Q: Which surface does this 65-residue minibinder cover on its target, the acyl-CoA thioester hydrolase YbgC from Alphaproteobacteria?

Target sequence: MTDPNAEQPKHIYSVRVYYEDTDMGGVVYHANYLKFIERARSDYVRGLGNDQNAMRDDGIVWVIRRIEADYLAPARFDDELTIETHFISRSGVRLTMGQLVKRGETEIFRATVTAVCMNAQGKPVRLPAEIRALL

Starting binder: GYLRLVLDEEVDEDGNSHFKLIGTQFDDNGEVLSELTADIVIPSAGNEAIFEAFFKFAEILAALQ

A: It covers an exposed strand edge and a neighbouring helix. The binder's first strand pairs with the backbone of target R65, I67, A69 and Y71, while its helix rests against target L34, K35 and I64. All structures and binding effects here are computed rather than measured. Each variant is compared with the template, meaning the best design so far.

Q: What's the binding outcome of R4A/F51L?

A: A large predicted reduction. In the template, binder R4 forms a salt bridge with target D70, and binder F51 lies against target K35. Alanine cannot keep that bridge, but the variant has no reliable modelled placement, so the loss cannot be traced to either mutation.

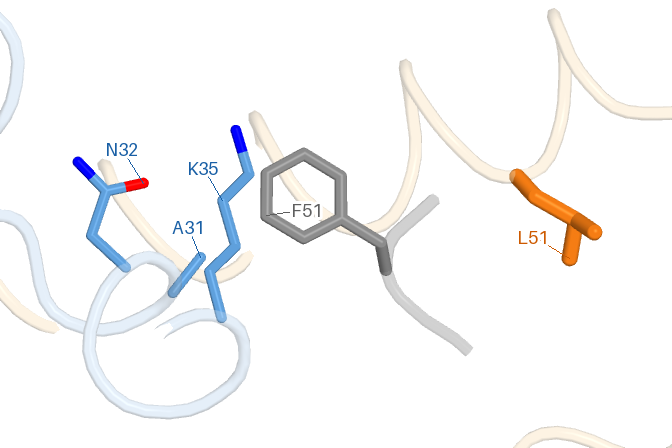
F51L near target A31, N32 and K35, with the variant overlaid on the template's pose (old side chain gray, new orange, target blue). Only one of the repeated predictions is pictured each time, with dashes for its possible hydrogen bonds; the description keeps to bonds found in a majority of the models.

Q: Is E9R likely to hurt the interaction?

A: No, it is predicted to help, and it enters the template. Binder E9 forms a salt bridge with target R65. Arginine gives that up, keeps the strand pairing and adds a hydrogen bond to the backbone of target I64. Binder D8 and E10 now bridge to R65, which probably makes up for the lost pair.

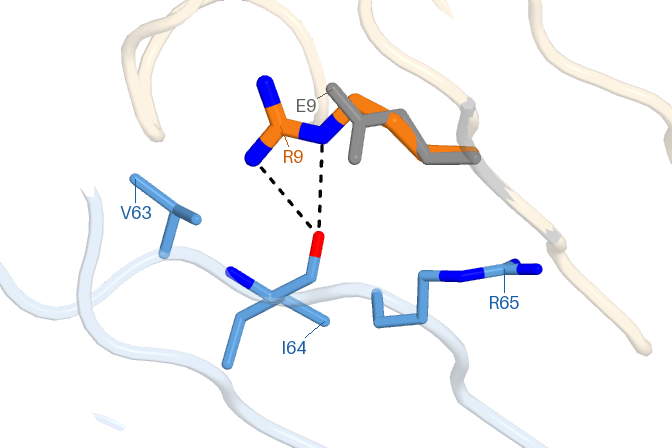
E9R beside target V63, I64 and R65.

Q: Which binds more tightly, the L5I variant or the template?

A: The variant, by prediction, so L5I is kept. Both residues pair with the backbone of target A69, but isoleucine also meets target Y71, which the template's leucine does not. Beta-branched side chains tend to suit strands, and that may contribute.

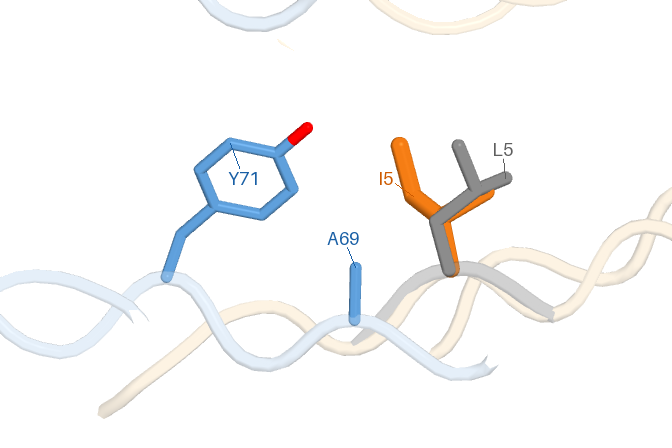
L5I beside target A69 and Y71.

Q: How would you describe the impact of L7W/F51Y?

A: Negative in the predictions, so the template stays. Binder W7 keeps the backbone bond to target I67 and adds packing against target I64, R66 and I67. Binder Y51 touches target L34 and K35, as phenylalanine does. The added contacts leave the decline unexplained.

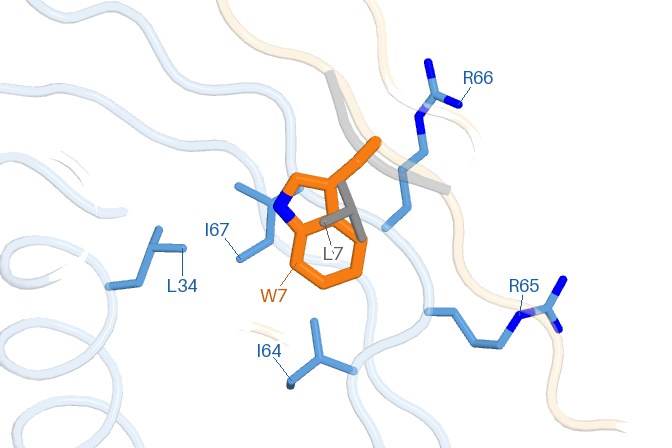
L7W among target L34, I64, R65, R66 and I67.

Q: If V6T/R9W were the only difference from the template, would binding remain the same?

A: Yes, it is expected to stay about the same, and neither mutation is kept. Binder position 6 still touches target E68. Binder W9 packs against target I64 and R65, perhaps offsetting the loss of the hydrogen bonds from binder R9 and N47 to the I64 backbone.

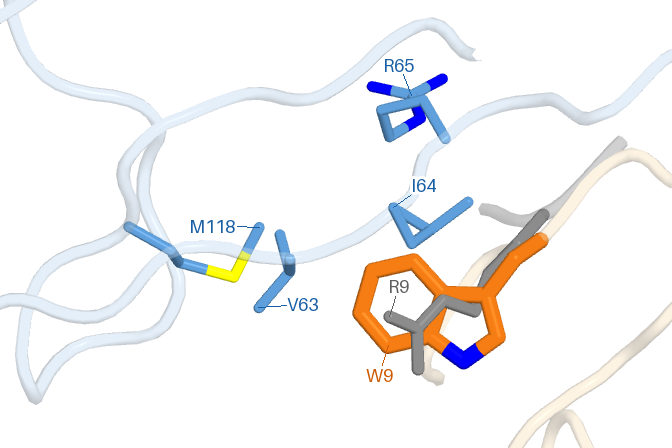
R9W near target V63, I64, R65 and M118.

Q: Would F54W/A58L be a step backward?

A: No, a predicted step forward, and both join the template. Binder F54 touches target A31, L34 and Y71. Tryptophan keeps the first two, reaches target I67 and A69, and hydrogen-bonds to Y71, something a phenyl ring has no polar group for. Binder A58 only grazes target H30, whereas leucine rests on H30 and A31. Both plausibly fill the interface better, though their shares cannot be separated.

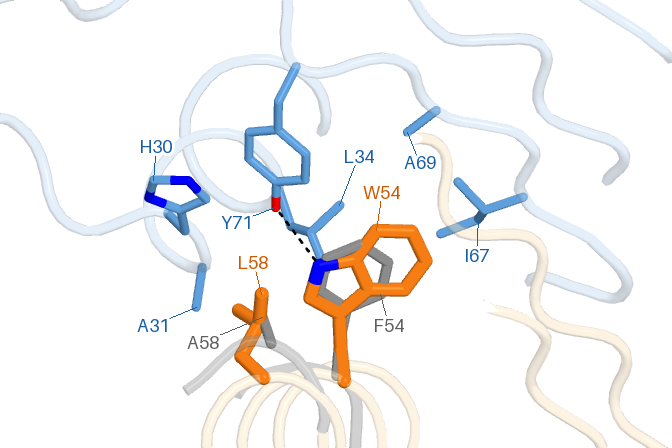
F54W/A58L with target H30, A31, L34, I67, A69 and Y71.

Q: What does I50V/F51L/K56E do to binding?

A: It brings a large predicted reduction and is set aside. The binder shifts: its position 50 leaves target I64 for V63 and M118, and its position 51 leaves target A31 and K35 for V61. Binder Y2 also loses target L72. Position 56 has no stable contact before or after, and no single mutation can be blamed.

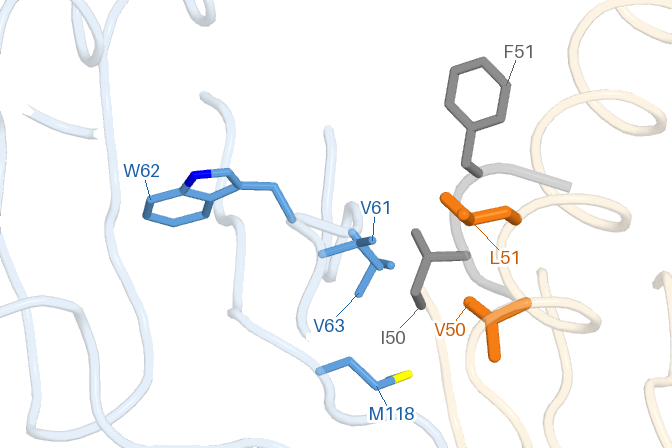
I50V/F51L near target V61, W62, V63 and M118, with the template overlaid on the variant's pose.

Q: Is V11I/I50V/F55E likely to harm the interaction?

A: No, it is expected to help, and all three carry forward. Binder I11 brushes target V63 and M118, where valine has no lasting contact. Binder V50 stays on target I64, now joined by packing from binder N47, and binder E55 sits against target A31, which phenylalanine only skims. The gain belongs to the set as a whole.

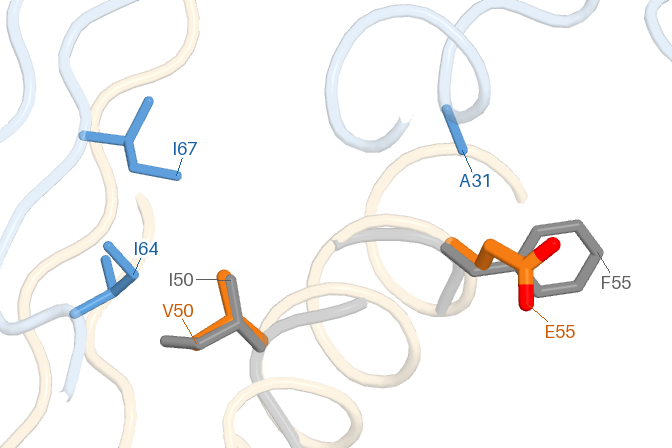
I50V/F55E with target A31, I64 and I67.

Q: Between the F51I variant and the template, which binds more tightly?

A: Neither; they are predicted to be about equivalent, so F51 stays. Isoleucine keeps target K35 and trades target A31 for L34, apparently an even exchange of nonpolar contacts.

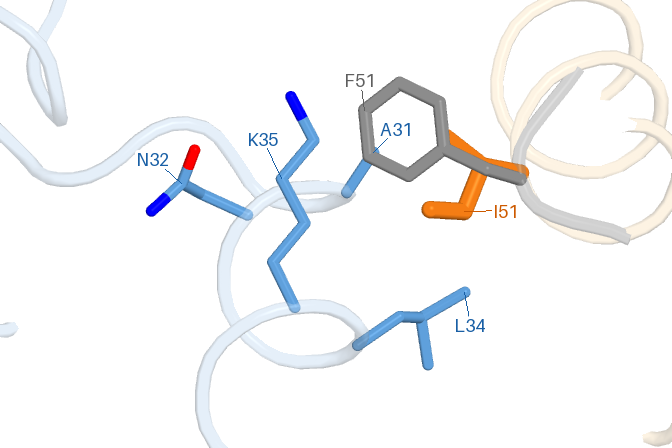
F51I beside target A31, N32, L34 and K35.

Q: What is the impact of R9W/F51L/E55K?

A: Strongly negative, as modelled, and the template stands. The binder changes position, with its W9 against target R65 and M118 and no longer bonded to the I64 backbone. Binder L51 leaves target A31 and K35, and binder K55 loses A31. As with I50V/F51L/K56E, the decline accompanies position 51 slipping off the target helix.

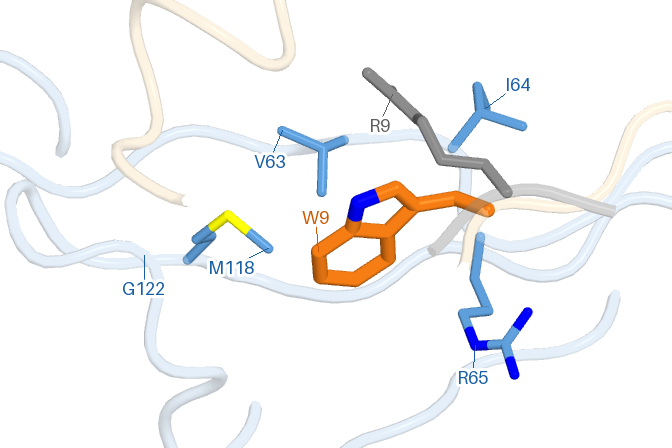
R9W near target V63, I64, R65, M118 and G122.

Q: If F51L were the only difference, would binding remain the same?

A: Yes, predicted binding is about the same, and the template keeps F51. Leucine holds target A31 and K35 and adds L34. The large losses in variants containing F51L therefore probably involve the accompanying mutations, or their combination with it, although two of those variants come from earlier templates.

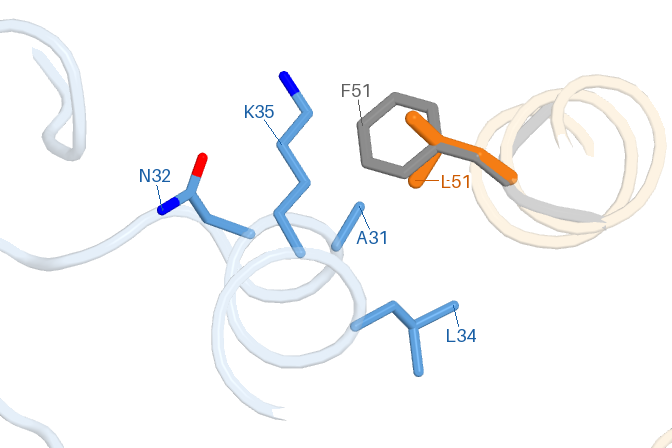
F51L beside target A31, N32, L34 and K35.

Q: Would R9F set this binder back?

A: Yes, predicted binding worsens sharply, so R9 stays. Phenylalanine lies against target V63, R65 and M118 but loses the bond to the I64 backbone. The binder shifts, and its N47 loses hydrogen bonds to target W62 and I64. Since V6T/R9W is tolerated on an earlier template, the cost of an aromatic here seems to depend on the ring or its surroundings.

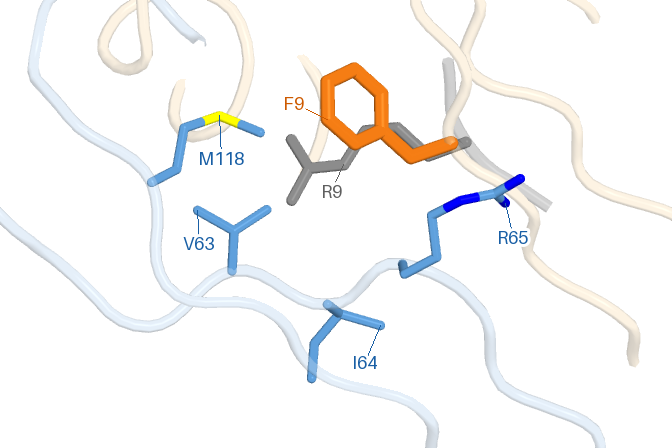
R9F near target V63, I64, R65 and M118.

Q: What's the outcome of D8Q/V50W/F51V?

A: A large reduction in computed binding, so none is kept. Binder Q8 replaces a salt bridge to target R66 with a hydrogen bond. Binder W50 spreads across target I64 through I67, while binder N47 loses I64 and binder V51 loses the target helix. The bulky tryptophan may displace its neighbours, but its effect is not isolated.

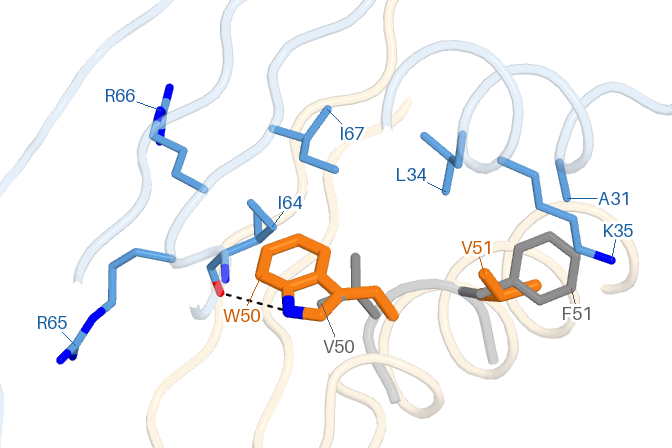
V50W/F51V with target A31, L34, K35, I64, R65, R66 and I67.

Q: Is V6I/V50M/L58N likely to hurt?

A: Yes, it is predicted to hurt, and the template is unchanged. Binder I6 still touches target E68. Binder M50 reaches beyond target I64 to L34 and I67, while binder N47 loses its packing on I64. Binder N58 hydrogen-bonds to target H30 but gives up A31. Crowding at 50 or lost nonpolar contact at 58 could each contribute.

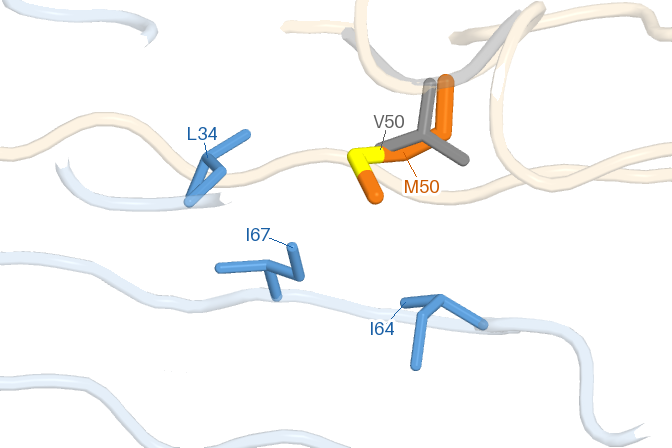
V50M beside target L34, I64 and I67.

Q: Compare L7K/F51Y with the template: which binds more tightly?

A: The template, by a wide predicted margin, so it stays. Binder K7 keeps its pairing with target I67 and adds a bond to the R65 backbone. Binder Y51 trades target A31 for L34, and binder V50 loses target I64. Burying a charge or a hydroxyl among nonpolar residues may be costly. Both variants with F51Y fare worse, but both also replace L7.

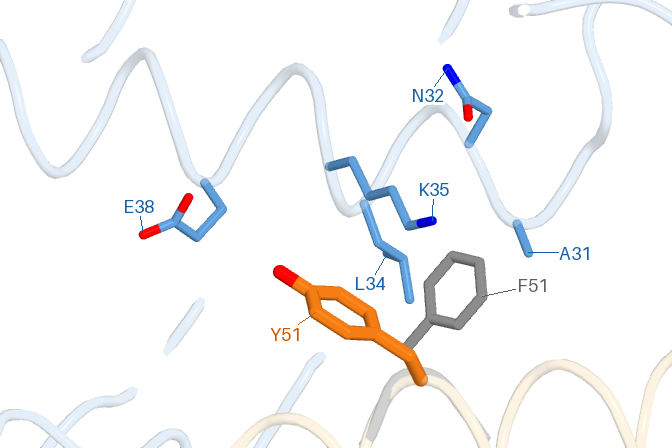
F51Y near target A31, N32, L34, K35 and E38.

Q: How would you describe the effect of G30D?

A: Negligible in the predictions, and it is not kept. Binder position 30 lies in a loop, where neither glycine nor aspartate makes lasting contact with the target.

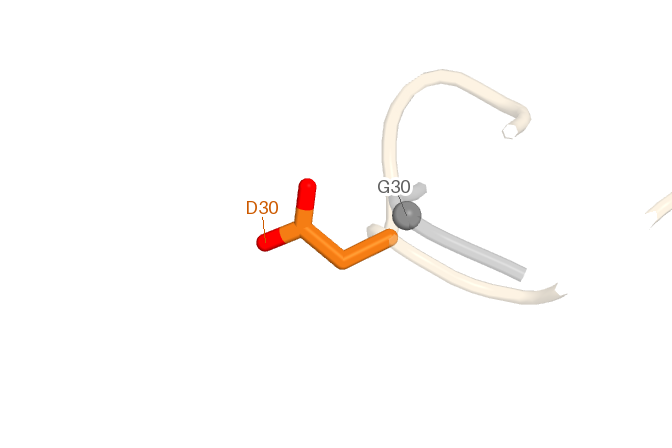
G30D, with no target residue near enough to draw.

Q: With Y2R as the only change, would binding stay the same?

A: Yes, roughly, as modelled, so Y2 remains. Tyrosine rests on target D70 and L72, whereas arginine only brushes target Y71 and L72. Binder R4 gains a salt bridge to target E68, which may compensate.

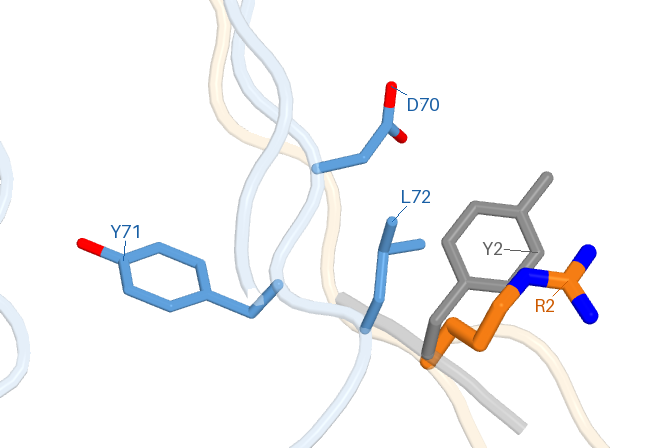
Y2R beside target D70, Y71 and L72.

Q: Would V6T be a step backward?

A: No, the prediction is more like standing still, and V6 stays. Threonine has much the same branched shape as valine, and both lie against target E68.

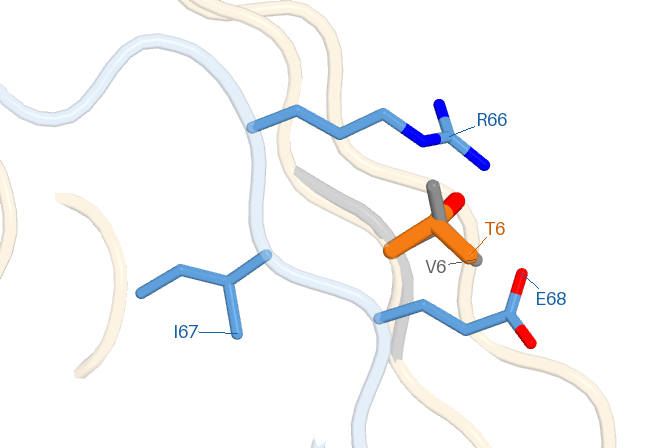
V6T beside target R66, I67 and E68.

Q: Which design ranks best overall?

A: The one carrying L5I/E9R/V11I/I50V/F54W/F55E/A58L. It is predicted to bind far better than the start, and its interface is modelled with confidence.

Final binder: GYLRIVLDREIDEDGNSHFKLIGTQFDDNGEVLSELTADIVIPSAGNEAVFEAWEKFLEILAALQ

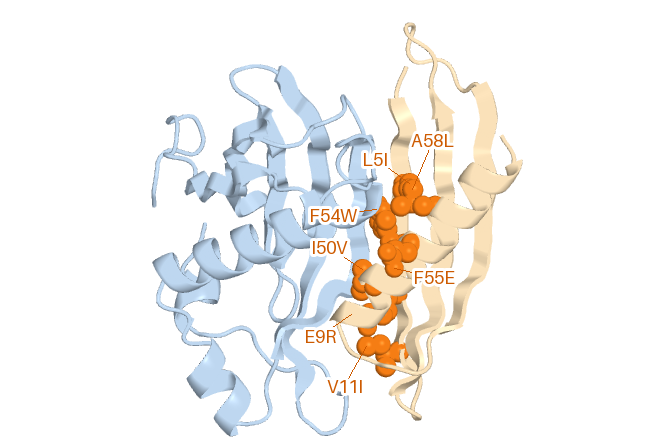
The final complex, with the target pale blue, the binder pale orange and side chains that differ from the start as orange spheres.

Q: What does this target want from a binder?

A: The predictions favor a strand whose positions 3, 5, 7 and 9 pair with the backbone of target Y71, A69, I67 and R65. Isoleucine is preferred over leucine at 5, and arginine suits 9, where it reaches the target I64 backbone. Binder R4 and D8 complement the charges of target D70 and R66, while positions 2 and 6 tolerate arginine and threonine, respectively.

On the binder helix, they favor W54 together with L58, covering target H30, A31 and L34 and reaching across to the target strand. A compact nonpolar residue at 50 sits on target I64, beside binder N47 and its bonds to the target backbone. Position 51 suits phenylalanine, leucine or isoleucine against target K35.

They disfavor phenylalanine at 9. On evidence from combined mutations only, they also counsel against removing R4, placing tryptophan or methionine at 50, making 58 polar, or pairing Y51 with tryptophan or lysine at 7. Extra contacts alone do not ensure better predicted binding, and variants that draw position 51 off the target helix fare far worse.